# Nanobody replacements against a molybdopterin synthase sulfur carrier subunit

The target is the sulfur carrier subunit of molybdopterin synthase from a Thermoprotei archaeon, and the binder is a 116-residue nanobody (VHH).

Target sequence: MKVKVLLASVFREAAGRKELEEEVPEGFKLADLLHELASRFQGAFNKVLTPSGEVNEDVLLFLNGMSLKKADLELKEGDLIMITSEVVGSR

Starting binder: QVQLQESGGGLVQPGGSLRLSCAASGDIRSIDLLGWYRQSPGKQRELVATITSDGIAFHVYSVKGRFTISRENAKNAWYLQMNSLKPEDTGVYYCHAEDSDLNHSWGQGTQVTVSS

The target's site spans a hydrophobic strand surface (L6, L60, F62, L80, M82), the neighbouring G65–S67 loop, a polar stretch including R12, E13 and K18, and the tail around V88. Numbering is sequential along each chain and follows no antibody scheme.

All structures and binding effects here are model predictions, not experimental findings. Each design modifies the parent, meaning the best binder so far.

## D32→Y + F58→R

The binder's D32, in CDR1, forms salt bridges with target R12 and K18. F58, in CDR2, lies against target L6, F62, G65, L80 and M82. With D32→Y + F58→R, predicted binding is down against the parent.

The model cannot place this variant reliably. Losing the acid and putting a charge into a hydrophobic patch are both plausible causes.

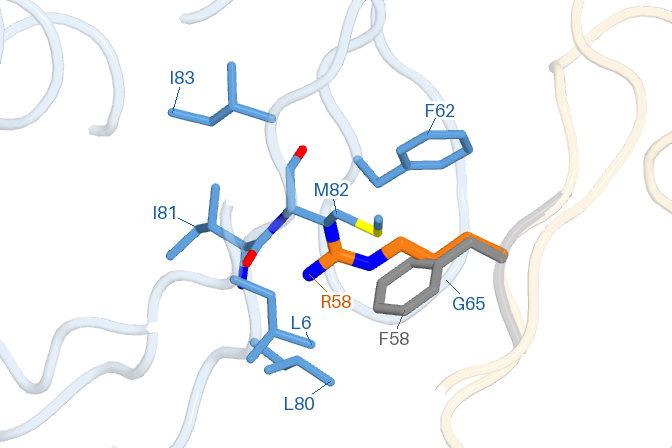
F58→R laid onto the parent's pose near target L6, F62, L80 and M82, with the old side chain gray, the new one orange and target residues blue. Each close-up shows one of several predicted models, with close polar atoms joined by dashes; the text follows the consensus of the predictions, so the two can differ.

## L33→D + F58→W

L33, in CDR1, touches target A8 and M82, and F58 occupies the adjoining hydrophobic patch. Introduced together, L33→D + F58→W are a predicted setback for binding.

No dependable pose emerges. Aspartate is costly to bury and tryptophan may be too bulky, but their effects cannot be separated.

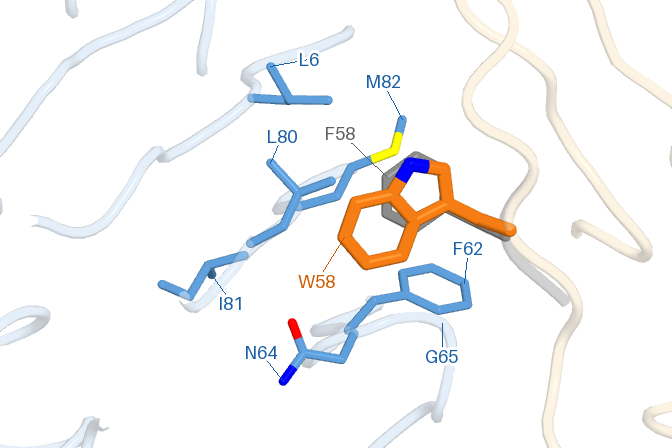
F58→W among target L6, F62, G65, L80 and M82.

## S100→N

S100, in CDR3, only grazes target R12. Computed binding for S100→N is essentially unaltered.

Asparagine brushes target R12 and K18, apparently too lightly to matter. The parent stays.

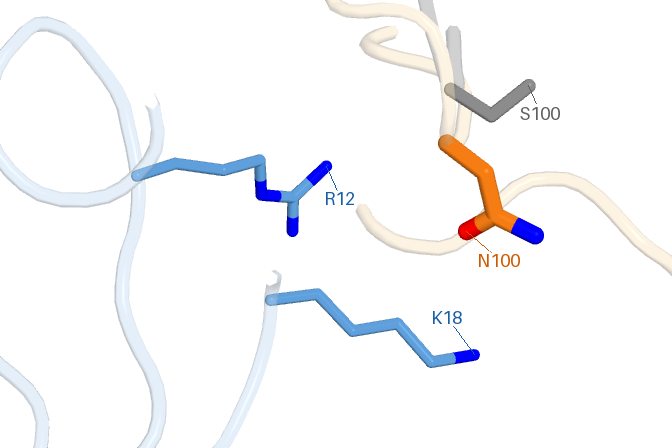
S100→N beside target R12 and K18.

## F58→R

The ring of F58, which meets target L6, F62, G65, L80 and M82, is now replaced alone. With F58→R, predicted affinity falls.

The pose is again uncertain, so this replacement suffices to unsettle the complex even with D32 intact. A long, charged side chain probably fits poorly among these nonpolar residues.

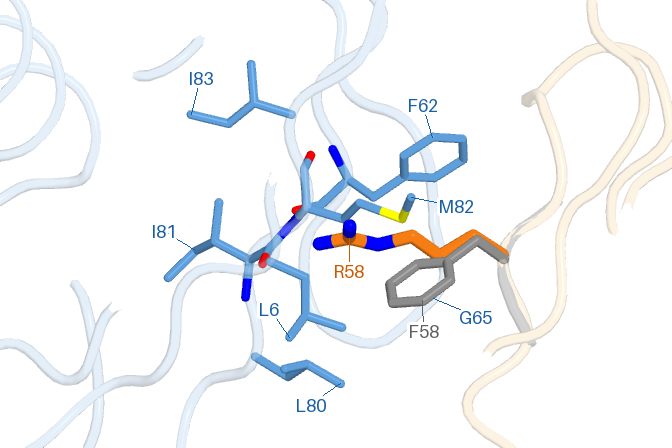
F58→R laid onto the parent's pose near target L6, F62, L80 and M82.

## D32→P + L33→R

D32 pairs with target R12 and K18, while L33 rests on target A8 and M82. According to the prediction, the D32→P + L33→R variant binds worse than the parent.

Its placement is unresolved. Proline removes the acid and constrains the backbone, and arginine brings charge to a nonpolar contact. Either could be responsible.

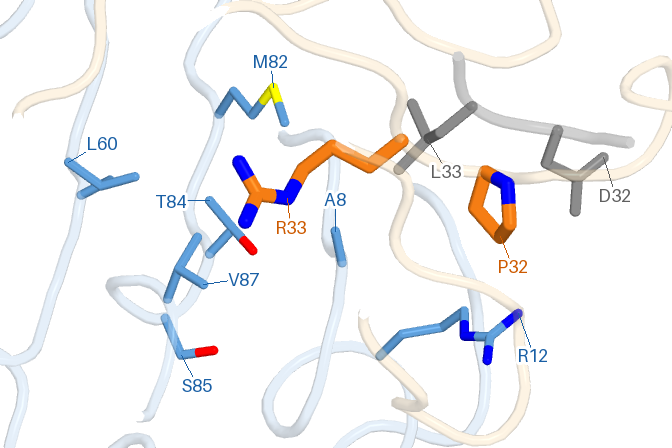
D32→P + L33→R near target A8, R12, M82 and T84.

## L102→V

L102, in CDR3, leans on target R12 and E13. With L102→V, predicted binding is sharply up.

Valine meets target S9 and E13. Its shorter, branched side chain may let CDR3 settle more comfortably against the start of the target's helix. This design becomes the parent.

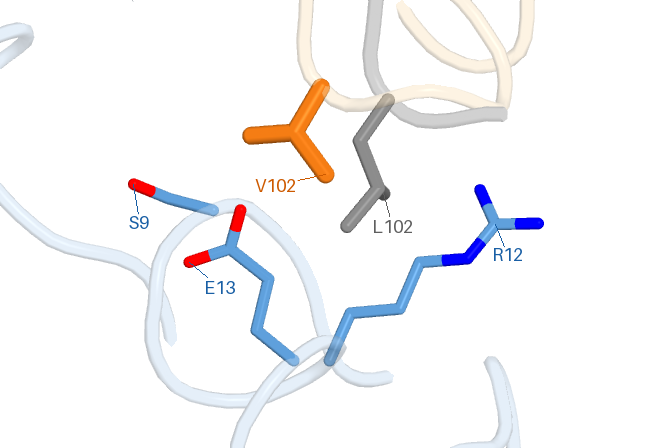
L102→V beside target S9, R12 and E13.

## F58→N

F58 still covers target L6, F62, G65, L80 and M82. In the new parent, F58→N is predicted to be a neutral change.

Asparagine keeps only target F62 and M82. The binder's I56 reaches target L6, T50 loses target M82, and D54 approaches the like-charged target E19. A smaller, uncharged residue seems tolerable, perhaps because a neighbour partly compensates. F58 is retained.

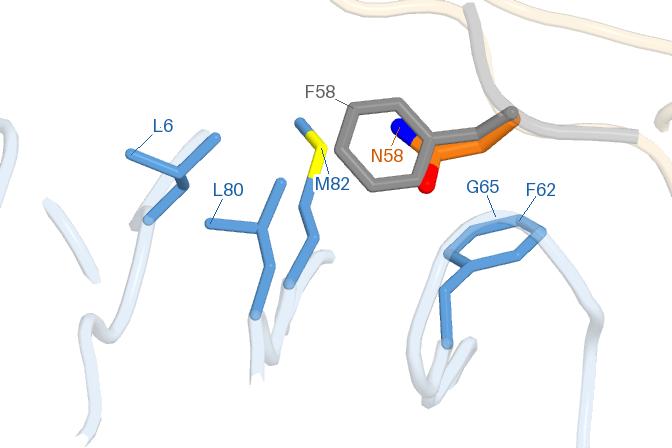
F58→N facing target L6, F62, G65, L80 and M82.

## L33→V + D101→E

In this parent L33 contacts target M82, and D101, in CDR3, has no stable partner. Computed binding for L33→V + D101→E is weaker.

Valine only skims target A8 and M82, and E101 stays unengaged, although the binder's E98 gains contact with target A8. The shorter reach at 33 is a likely cause, but it is not isolated.

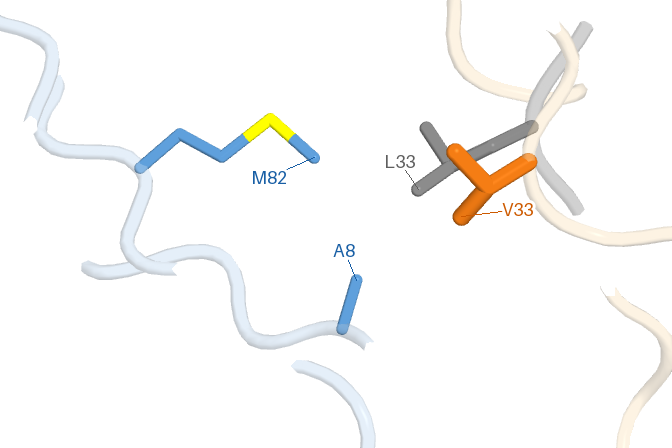
L33→V beside target A8 and M82.

## F58→Y

F58 sits on the patch around target F62 and M82, and tyrosine adds just a hydroxyl to its ring. With F58→Y, predicted affinity falls steeply.

The model finds no reliable arrangement. Since the smaller asparagine is tolerated, polarity alone is an unlikely explanation. More probably, the patch has no room beyond the phenyl ring, which also fits the arginine and tryptophan designs.

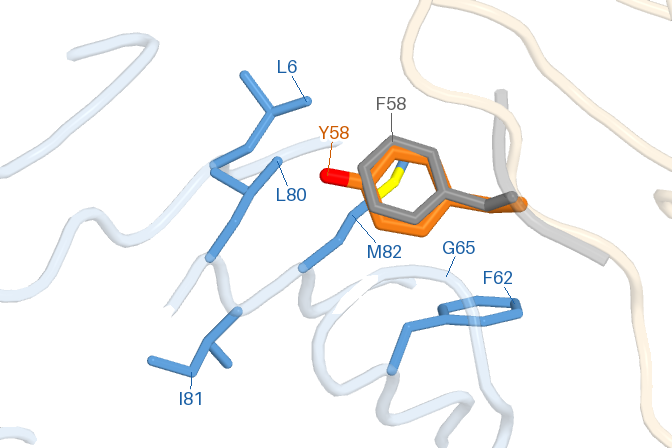
F58→Y among target L6, F62, G65, L80 and M82.

## N103→L

N103, in CDR3, makes no lasting contact with the target. The N103→L variant is predicted to bind about as well as the parent.

Leucine finds no partner either, so its hydrophobic surface apparently goes unused. It is not kept.

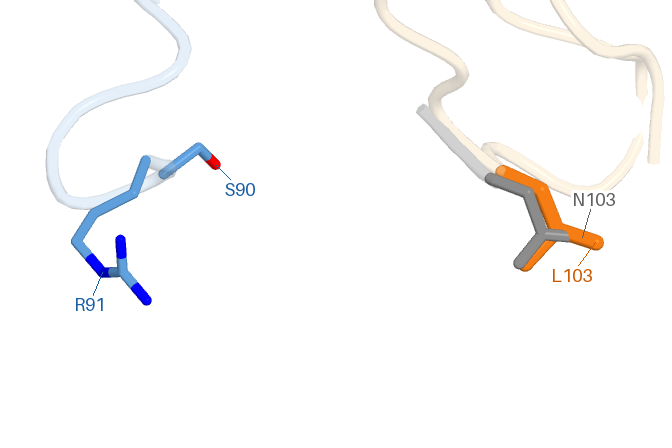
N103→L with target S90 and R91.

## S100→Y

S100 makes only glancing contact with target R12. With S100→Y, predicted binding is flat.

Tyrosine lies along target K18 and hydrogen-bonds to it. An exposed bond competes with water, which may be why it brings no clear gain. The parent stands.

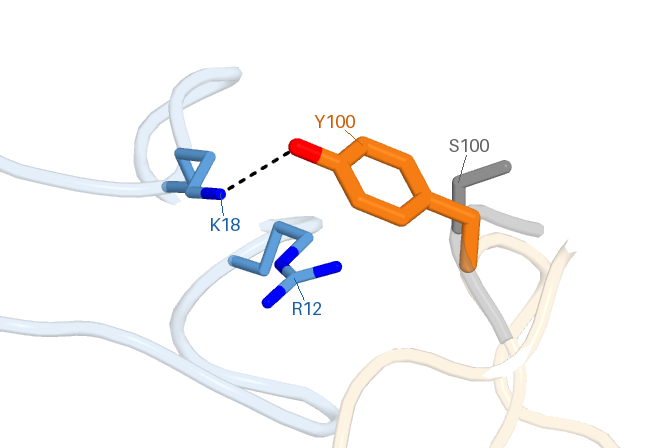
S100→Y beside target R12 and K18.

## I56→N + N103→R

I56, in CDR2, touches target L80, while N103 has no steady partner. Together, I56→N + N103→R are a predicted improvement for binding.

N56 keeps the L80 contact, R103 remains unengaged, and the binder's S100 gains a backbone hydrogen bond with target R12. A subtle adjustment of CDR3 may help, but neither replacement can be credited alone. Both pass into the new parent.

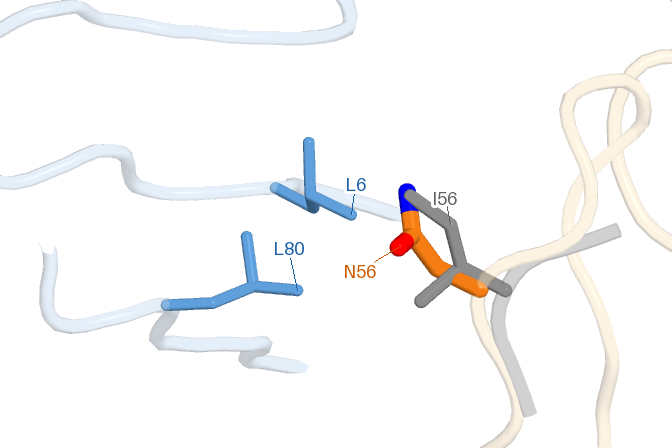
I56→N beside target L6 and L80.

## H59→T + S100→Y

H59, in CDR2, pairs backbone to backbone with target G65 and S67, and S100 has its backbone bond with target R12. Computed binding for H59→T + S100→Y is much weaker.

All these bonds persist, so the contacts do not explain the loss. The earlier neutrality of S100→Y casts suspicion on threonine, though that result comes from a different parent.

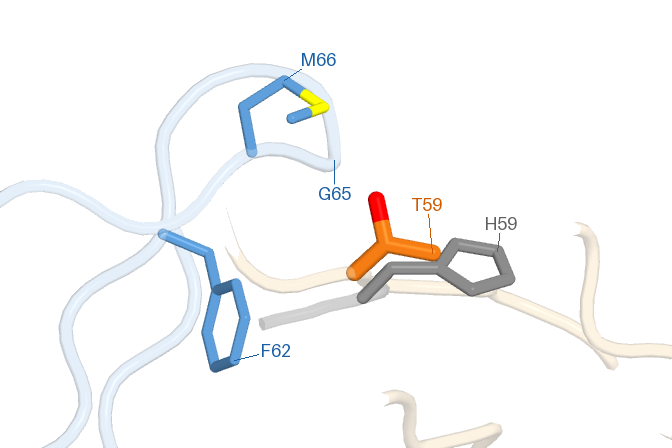
H59→T near target F62, G65 and M66.

## A57→R + D101→Q

A57, in CDR2, just brushes target G65, and D101 has no consistent contact. With A57→R + D101→Q, predicted affinity rises.

R57 still only brushes G65, and Q101 gains no partner, so direct contacts offer no explanation. Both make the binder more positive, which might contribute at longer range. The pair is carried forward.

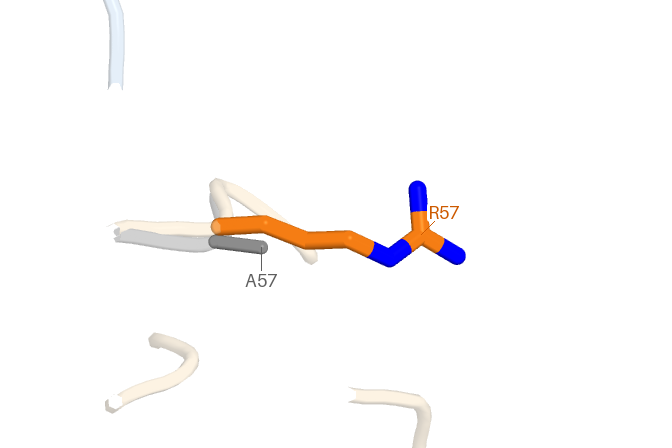
A57→R, with no target residue close enough to be drawn.

## D99→F + S100→G

In CDR3, D99 lightly touches target R12, to which S100 makes its backbone bond. According to the prediction, the D99→F + S100→G variant binds far worse than the parent.

F99 stays marginal and G100 disengages. The binder's E98 and Q101 pick up target R12, through a salt bridge and a backbone bond respectively. However, its H59 and Y61 lose their backbone bonds to the target's G65–S67 loop. A change in CDR3 thus seems to disturb the far side of the interface.

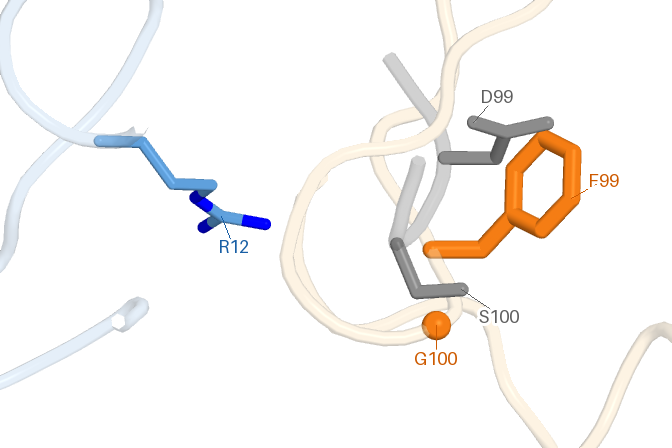
D99→F + S100→G beside target R12.

## E98→I + S100→G

E98, in CDR3, contacts target A8 and hydrogen-bonds to the backbone of target S9, while S100 holds target R12. With E98→I + S100→G, predicted binding is far down.

Isoleucine cannot make that side-chain bond and only grazes target S9 and T84, and G100 lets go. The binder's D32 lies against target R12 but loses its bridge to K18, L33 gains target T84, and Y37 slides from target V88 to V87. Lost polar anchors and a more flexible loop may both contribute.

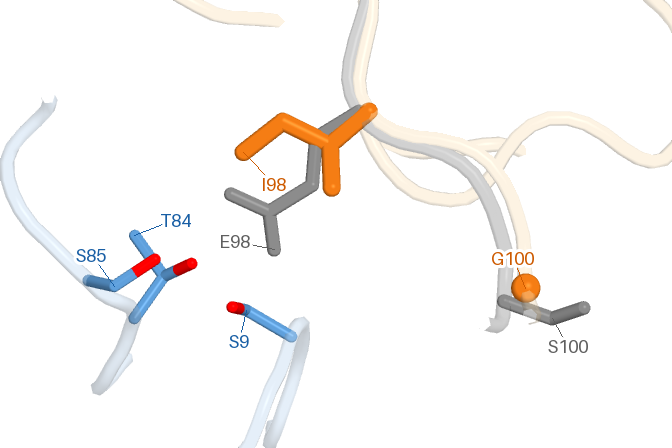
E98→I + S100→G near target S9, T84 and S85, with the old binder laid onto the new pose.

## H59→F + E98→N

H59 bonds through its backbone to target G65 and S67, and E98 engages target A8 and S9. Introduced together, H59→F + E98→N are a large predicted setback.

F59 keeps the backbone bonds and adds target M66, but N98 hardly reaches target S9 and T84. The pose shifts: the binder's D54 takes over target K18 from D32, and Y37 leaves target V88. Asparagine may be too short to replace the glutamate, although phenylalanine could share the blame.

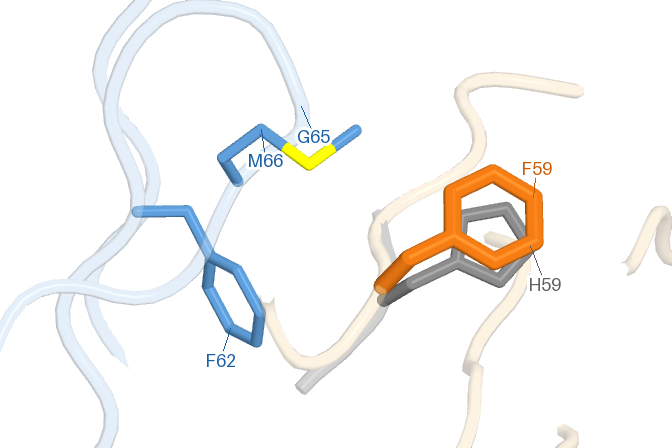
H59→F near target F62, G65 and M66.

## What this target wants

The best design carries I56→N + A57→R + D101→Q + L102→V + N103→R. It is predicted to bind far better than the starting binder, with a confidently modelled interface.

Final binder: QVQLQESGGGLVQPGGSLRLSCAASGDIRSIDLLGWYRQSPGKQRELVATITSDGNRFHVYSVKGRFTISRENAKNAWYLQMNSLKPEDTGVYYCHAEDSQVRHSWGQGTQVTVSS

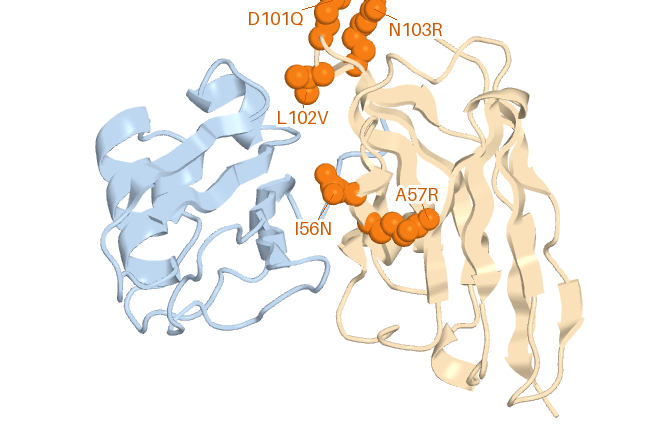
The whole final complex, with the target pale blue, the binder pale orange and side chains that differ from the start as orange spheres.

The predictions favor a nonpolar centre, with the binder's F58, L33 and L47 covering the target's strands around F62, M82 and L60. At 58, phenylalanine fits and asparagine is tolerated, while larger side chains are best avoided. The binder's H59 and Y61 hold the target's G65–S67 loop through backbone bonds, and its Y37 and W106 meet target V88.

On the polar side, they favor an acid at 32 for target R12 and K18, glutamate at 98 for the target's S9 backbone, and serine at 100. Compact valine at 102 is the only gain traced to a single replacement. N56, R57, Q101 and R103 are supported only as pairs.

Every design altering 32, 33, 59 or 98, or placing glycine at 100, is predicted to bind worse, though each includes a second replacement. The predictions favor preserving these residues over adding peripheral contacts.